Interviewer: The target is a bacterial carrier domain-containing protein: MDIQEKIRKFLCEYFIVEQNLDNDASFLESGIVDSTGVLELVLFAEETFGIQVDDHDVIPDNFDSVNQLAAYIARKQREATSESVSIQEHAISC

The starting nanobody, numbered sequentially along its chain, is: EVQLVESGGRLVRTGGSLRLSCAASGFTDGLSYIGWFRQAPGKEREVVAAIFTKRDKLWHADFVKGRFTISRDNAKNTVYLQMNSLKPEDTAVYYCAAVRLPSVASFEYYWGQGTQVTVSS

Co-folded model of the target and the binder:
């Protein structure tokens, strides 16, 4: 399941979003996510994709549509993968 | 089952400082975040700052960065909001809120009753 599909599933489950939501539609203008919902998106992104969301990154350019959030998550996953190479991962997989 | 009680709100002058406290009691294990929200008259409630408890990560809204700092004292189950360089636009009722994500299905919200902060010119 790609990142966009996981985001849309989350929105449908928690925010009662129509299935035809445009991936570029604004969450705030559409009334889908209010300011309290921003923190829920951060929790979702960190828990589901194993990333660390920088507080400076919680801005509309990254968090106001499915596509914006997916692009942010993909970038952060790439950064997290680069930092997560460790002996501990090797030991666990064995 | 979580109870939140805010304190510290009062009238202050522009440029002044204020520290809000939020005392948490009850079953606080498993909270996903705890933080501060505010609501000015005629406006929607907005998030000010939060602590993501799993990683002890702090988050601040852009409109308060450099001025407000969230912190917590785990021994006292208390979260603080240090508010510096206050502006009239910061006048609002400030609420403490906590969220639990117990499994996969829902967010459980807990809200305090609010504390009034008024910033005069």
């Amino acid at each position: 399941m790609d990142i966009q599909e996981k985001i849309r599933k989350f929105l449908c489950e928690y925010f009662i979003v129509e299935q035809n939501l445009d991936n570029d539609a604004s969450f705030l203008e559409s009334g889908i996510v209010d300011s309290t919902g921003v923190l829920e998106l951060v929790l979702f992104a960190e828990e589901t994709f194993g990333i660390q969301v920088d507080d400076h990154d919680v801005i509309p350019d990254n968090f106001d549509s499915v596509n914006q959030l997916a692009a942010y998550i993909a970038r952060k996953q790439r950064e997290a993968t680069s930092e997560s190479v460790s002996i501990q991962e090797h030991a666990i997989s064995c | 089952e979580v109870q939140l009680v805010e304190s510290g709100g009062r009238l202050v002058r522009t440029g002044g400082s204020l520290r809000l406290s939020c005392a948490a009691s009850g079953f606080t294990d498993g909270l996903s975040y705890i933080g501060w929200f505010r609501q000015a008259p005629g406006k929607e409630r907005e998030v000010v700052a939060a602590i993501f408890t799993k990683r002890d990560k702090l988050w601040h809204a852009d409109f308060v960065k450099g001025r407000f700092t969230i912190s917590r004292d785990n021994a006292k189950n208390t979260v603080y909001l240090q508010m510096n360089s206050l502006k009239p636009e910061d006048t609002a009722v400030y609420y403490c809120a906590a969220v639990r994500l117990p499994s996969v299905a829902s967010f459980e919200y807990y809200w305090g009753q609010g504390t009034q902060v008024t910033v005069s010119s």

Designer: All structures and effects on binding here are computed predictions, not laboratory measurements.

Interviewer: With A50D, S106V and F107R together, how does the binder compare with the start?

Designer: It is predicted to bind worse, so the start remains the running best. Originally, A50 in CDR2 touches target L39. In CDR3, S106 grazes target Y14, while F107 nestles among target F10, Y14, E40 and L43. The variant cannot be placed reliably. Burying new charges may be costly, but no single substitution can be blamed.

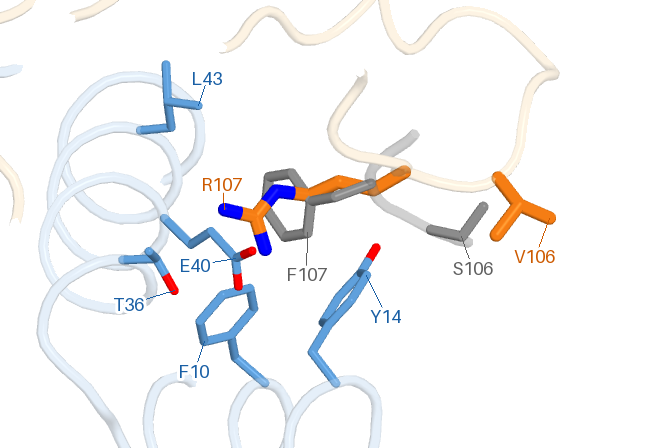
F107R and S106V are laid onto the earlier pose near target F10, Y14, E40 and L43, with old side chains gray, new ones orange and target residues blue. The close-ups each come from a single predicted structure, whose polar contacts are dashed; only those that persist from model to model count as bonds in the text.

Interviewer: Does Y33D compromise recognition of the target?

Designer: Yes, predicted recognition suffers, and it is dropped. Y33 in CDR1 rests against target L39 and L43, whereas the aspartate variant has no dependable pose. A short, charged side chain probably suits those leucines poorly.

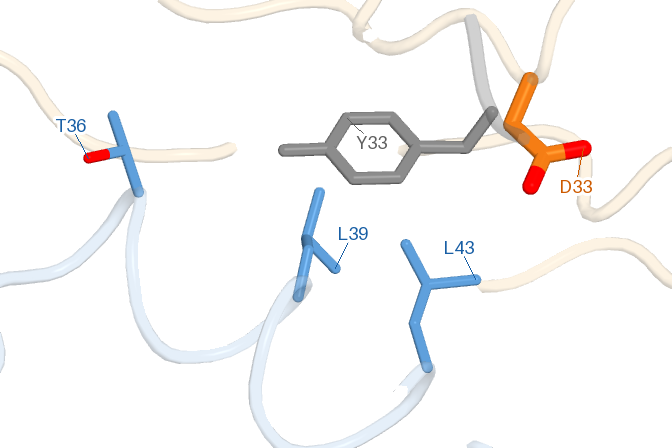
Y33D is laid onto the earlier pose beside target T36, L39 and L43.

Interviewer: How would you rate K57M?

Designer: Beneficial, the prediction says, and it becomes the running best. This CDR2 position trades a hydrogen bond to the backbone of target V53 for packing against target D54 and D55. Binder R55 picks up that backbone bond and a salt bridge to target E46, so some of the gain may come through this neighbour.

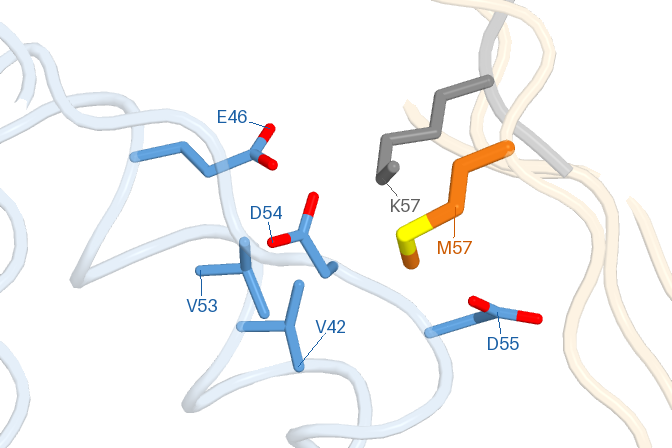
K57M is shown with target E46, V53, D54 and D55.

Interviewer: Could R55M boost affinity?

Designer: No, it is expected to reduce binding, so arginine stays. Methionine at this CDR2 position lies against target E46 and Q52, but gives up the salt bridge to E46 and the bond to target V53. Its packing apparently doesn't repay those losses.

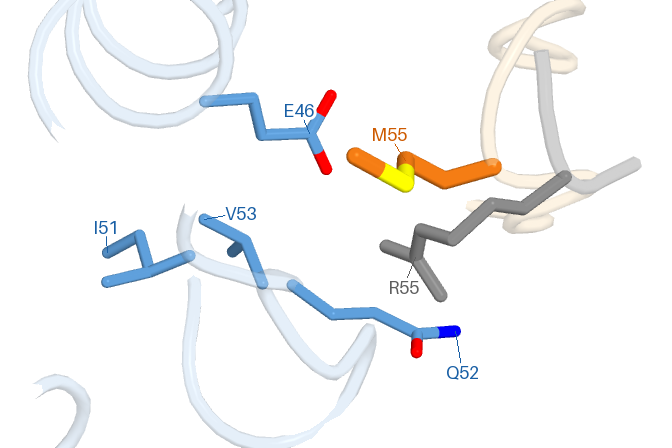
R55M is shown with target E46, Q52 and V53.

Interviewer: Does R55Y sacrifice binding strength?

Designer: No, modelled strength improves, and it is carried forward. Tyrosine loses the same polar links, but packs against target E46, I51 and Q52 and hydrogen-bonds to the backbone of G50. A broad ring may cover this surface better. Binder K54 also gains a bond to target E46's backbone and M57 reaches target V53, while framework F37 and R45 lose contact with target T36 and S35.

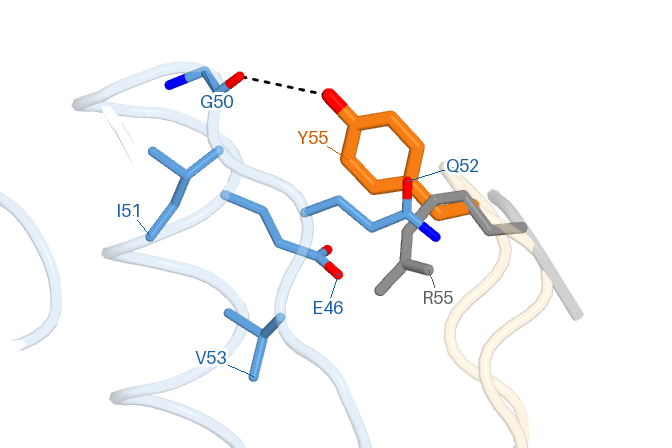
R55Y is shown with target E46, G50, I51 and Q52.

Interviewer: Following Y33V, D56G and L101R, how does the binder compare with the running best?

Designer: It is predicted to bind better, and all three are kept. In CDR3, L101 simply leans on target E47. Arginine adds a salt bridge there, plus packing and a backbone hydrogen bond with target L43, while binder K54 loses its own bridge to E47. V33 retains target L43 but releases L39, which binder F37 now touches. Position 56 in CDR2 makes no lasting contact either way. Arginine offers a plausible explanation, but this step cannot separate the three effects.

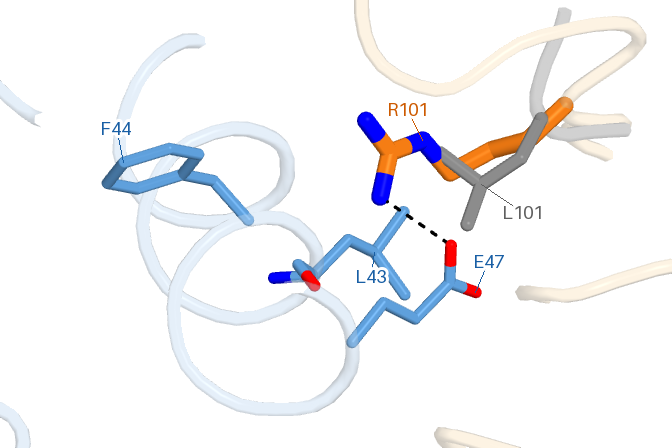
L101R is shown with target L43, F44 and E47.

Interviewer: Does Y55F compromise recognition?

Designer: No, computed recognition is about the same, and tyrosine stays. Both rings contact target E46, I51 and Q52. The bond to target G50 is already absent in the running best, which suggests the ring matters more than its hydroxyl.

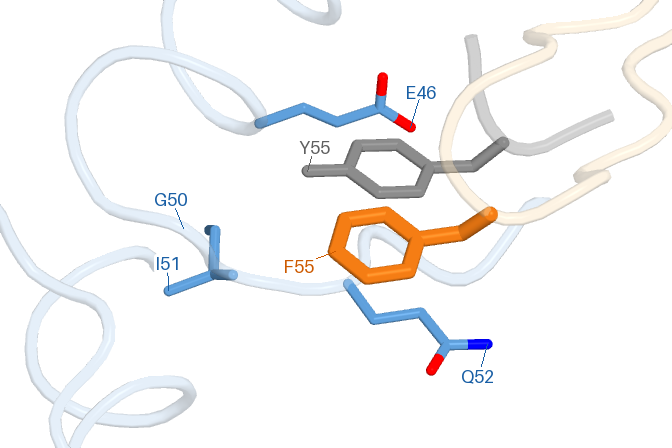
Y55F is shown with target E46, G50, I51 and Q52.

Interviewer: How does F52I rate as a substitution?

Designer: Harmful, by prediction, so it is set aside. F52 in CDR2 covers L39, V42 and L43 on a target helix. Isoleucine misses L43, and binder S32 loses that contact too, amid other shifts. The smaller, branched side chain seems unable to span this hydrophobic patch.

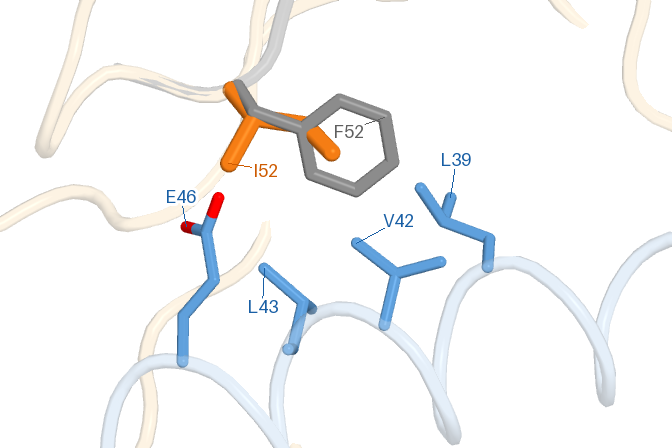
F52I is shown with target L39, V42 and L43.

Interviewer: Could F52L, Y55R and M57S together boost binding?

Designer: No, predicted binding falls, and none is kept. Leucine exchanges target L39 for E46. Arginine bonds to the backbone of target G50 and I51 but loses the ring's packing on E46 and I51. Serine swaps packing along target V53 to D55 for hydrogen bonds to E46 and Q52. The added polar contacts may not offset the lost packing, though the individual effects are unresolved.

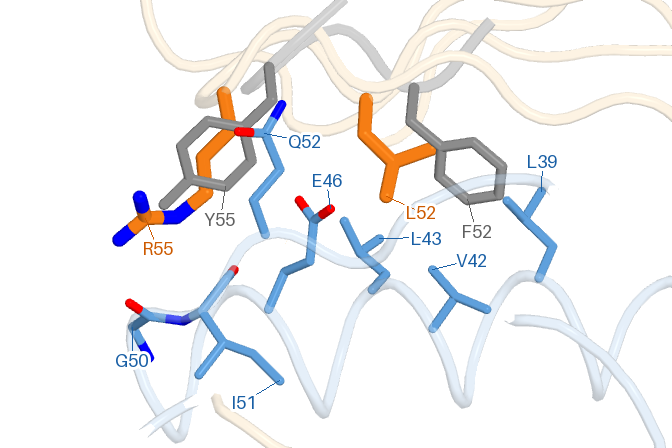
Y55R and F52L are shown with target L39, V42, L43, E46, G50, I51 and Q52.

Interviewer: Does F52W sacrifice strength?

Designer: Yes, the predicted loss is large, and phenylalanine stays. Tryptophan still touches target L39, V42 and L43, and even adds a hydrogen bond to the L39 backbone. The contacts don't explain the result, though the larger ring might fit awkwardly.

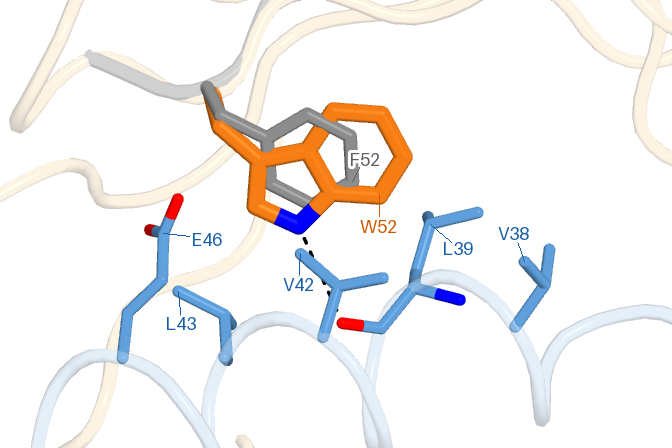
F52W is shown with target V38, L39, V42 and L43.

Interviewer: After Y55N, how does binding compare with the running best?

Designer: It is modelled as worse, so tyrosine remains. Asparagine hydrogen-bonds to target E46 but gives up the packing across E46, I51 and Q52. That fits a preference for an aromatic surface here.

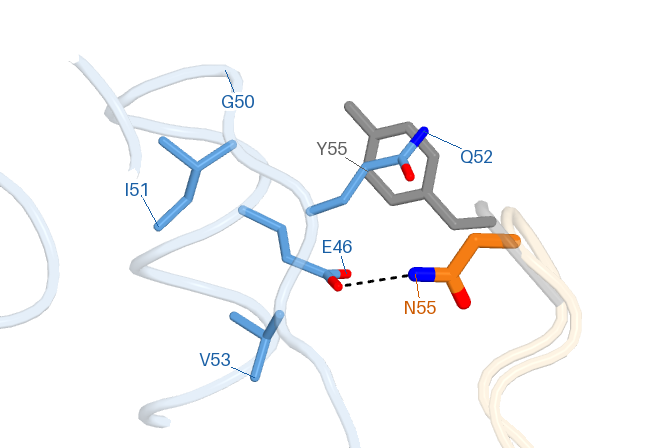
Y55N is shown with target E46, I51 and Q52.

Interviewer: Does Y109R compromise recognition?

Designer: Yes, severely in the prediction, and it is discarded. Y109 in CDR3 both packs against target E40 and hydrogen-bonds to it. Arginine replaces these with a salt bridge, and among other shifts binder R101 loses its packing on target L43. Matching the charge appears to be a poor replacement for tyrosine's fit.

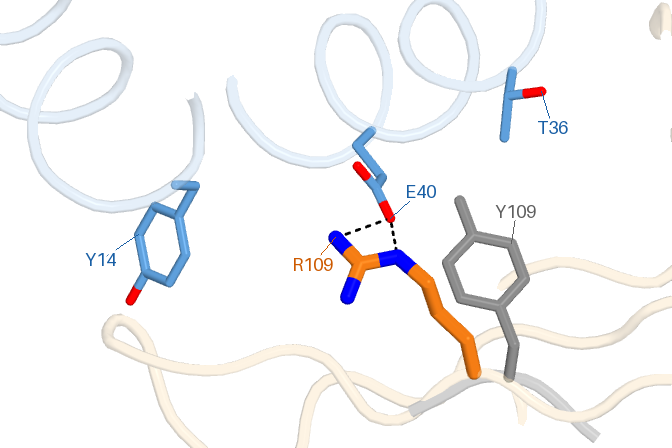
Y109R is shown with target Y14, T36 and E40.

Interviewer: How would you rate M57K, which restores the original residue?

Designer: Very harmful to predicted binding, so methionine stays. Lysine forms a salt bridge with target E46, bonds to the V53 backbone and still touches V53 and D55, losing only D54. The contacts alone don't account for so large a drop. Stripping water from the charged group may cost more than its bonds return.

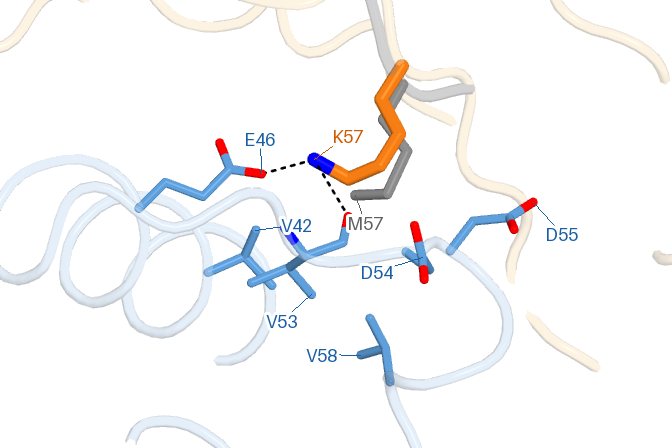
M57K is shown with target E46, V53, D54 and D55.

Interviewer: Could W59L boost affinity?

Designer: No, it is expected to stay level, and tryptophan is retained. W59 in CDR2 contacts target V38 and V58. Leucine keeps only V58, while binder V47 gains contact with target S35. The full bulk of tryptophan seems dispensable.

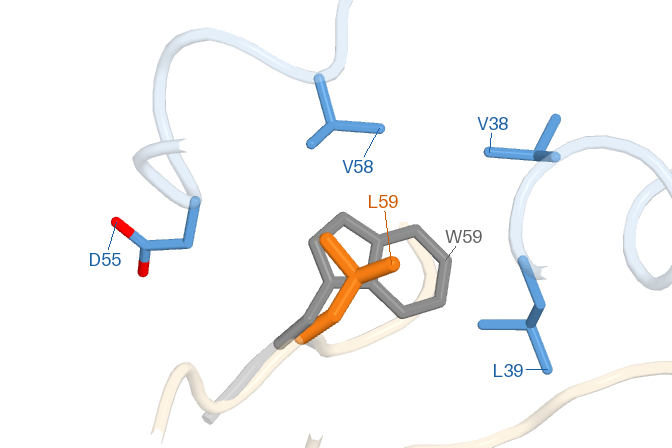
W59L is shown with target V38, L39, D55 and V58.

Interviewer: Does F107Y sacrifice binding strength?

Designer: Yes, computed strength drops sharply, so phenylalanine remains. Its ring sits among target F10, Y14, E40 and L43, but with tyrosine no trustworthy arrangement emerges. This largely hydrophobic site may lack room or a suitable partner for the hydroxyl.

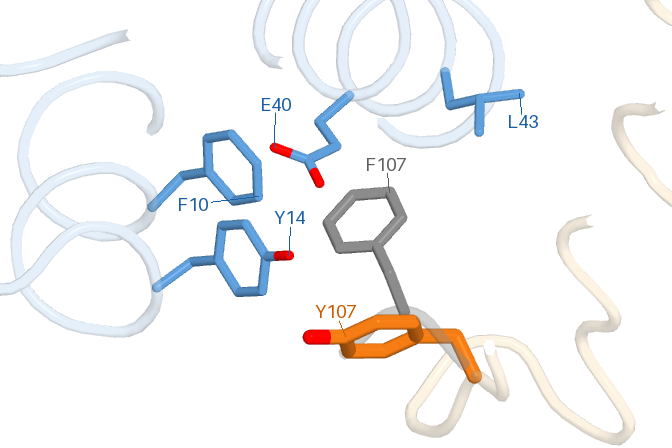
F107Y is laid onto the earlier pose among target F10, Y14, E40 and L43.

Interviewer: Following M57R, how does the binder compare with the running best?

Designer: It is predicted to bind far worse, and methionine is kept. Like lysine, arginine bridges to target E46 and bonds to the V53 backbone, though here the lost packing is with D55. Both results suggest that this position prefers an uncharged side chain despite its acidic surroundings.

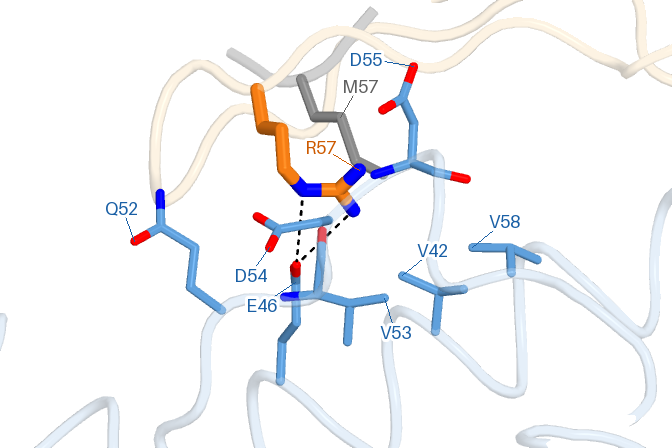
M57R is shown with target E46, V53, D54 and D55.

Interviewer: Does Y109E compromise recognition?

Designer: Yes, predicted recognition is much poorer, and tyrosine stays. Where tyrosine packs and hydrogen-bonds with target E40, glutamate would bring two negative charges together. Repulsion is plausible, but the variant's placement is too uncertain to confirm it.

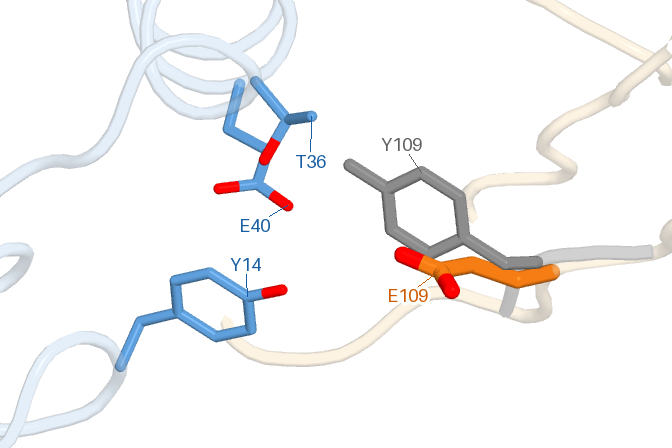
Y109E is laid onto the earlier pose near target Y14, T36 and E40.

Interviewer: Which design is best overall?

Designer: The one carrying Y33V, R55Y, D56G, K57M and L101R. It is predicted to bind far better than the start, with moderate confidence in its interface. Its sequence is: EVQLVESGGRLVRTGGSLRLSCAASGFTDGLSVIGWFRQAPGKEREVVAAIFTKYGMLWHADFVKGRFTISRDNAKNTVYLQMNSLKPEDTAVYYCAAVRRPSVASFEYYWGQGTQVTVSS

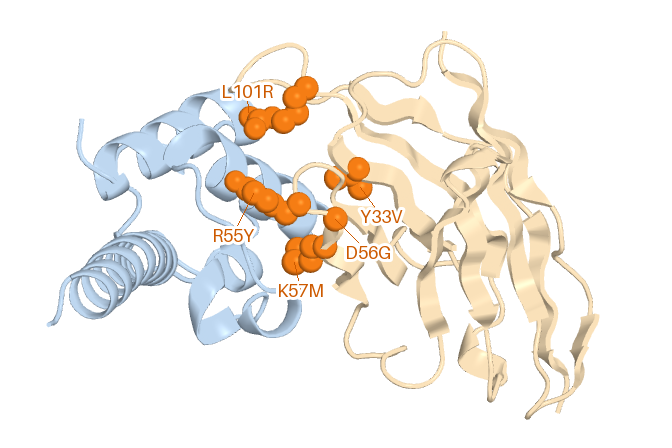
The final complex shows the target in pale blue and the binder in pale orange, with side chains that differ from the start as orange spheres.

Interviewer: What does this target want from a binder?

Designer: The predictions favor well-fitted hydrophobic cover over target L39, V42 and L43 and the nearby F10 and Y14, supplied by phenylalanines at binder positions 52 and 107. Around that core, they favor tyrosine or phenylalanine at 55, methionine at 57 and tyrosine at 109 against target E40. Position 59 accepts tryptophan or leucine. Binder R101, paired with target E47, is supported only in combination with V33 and G56.

They argue against isoleucine or tryptophan at binder position 52, a hydroxyl on the ring at 107, aspartate at 33, positive charge at 57 and either charge at 109. Although the site is rich in acidic residues, a new salt bridge is no guarantee of better predicted binding, especially when it displaces good packing.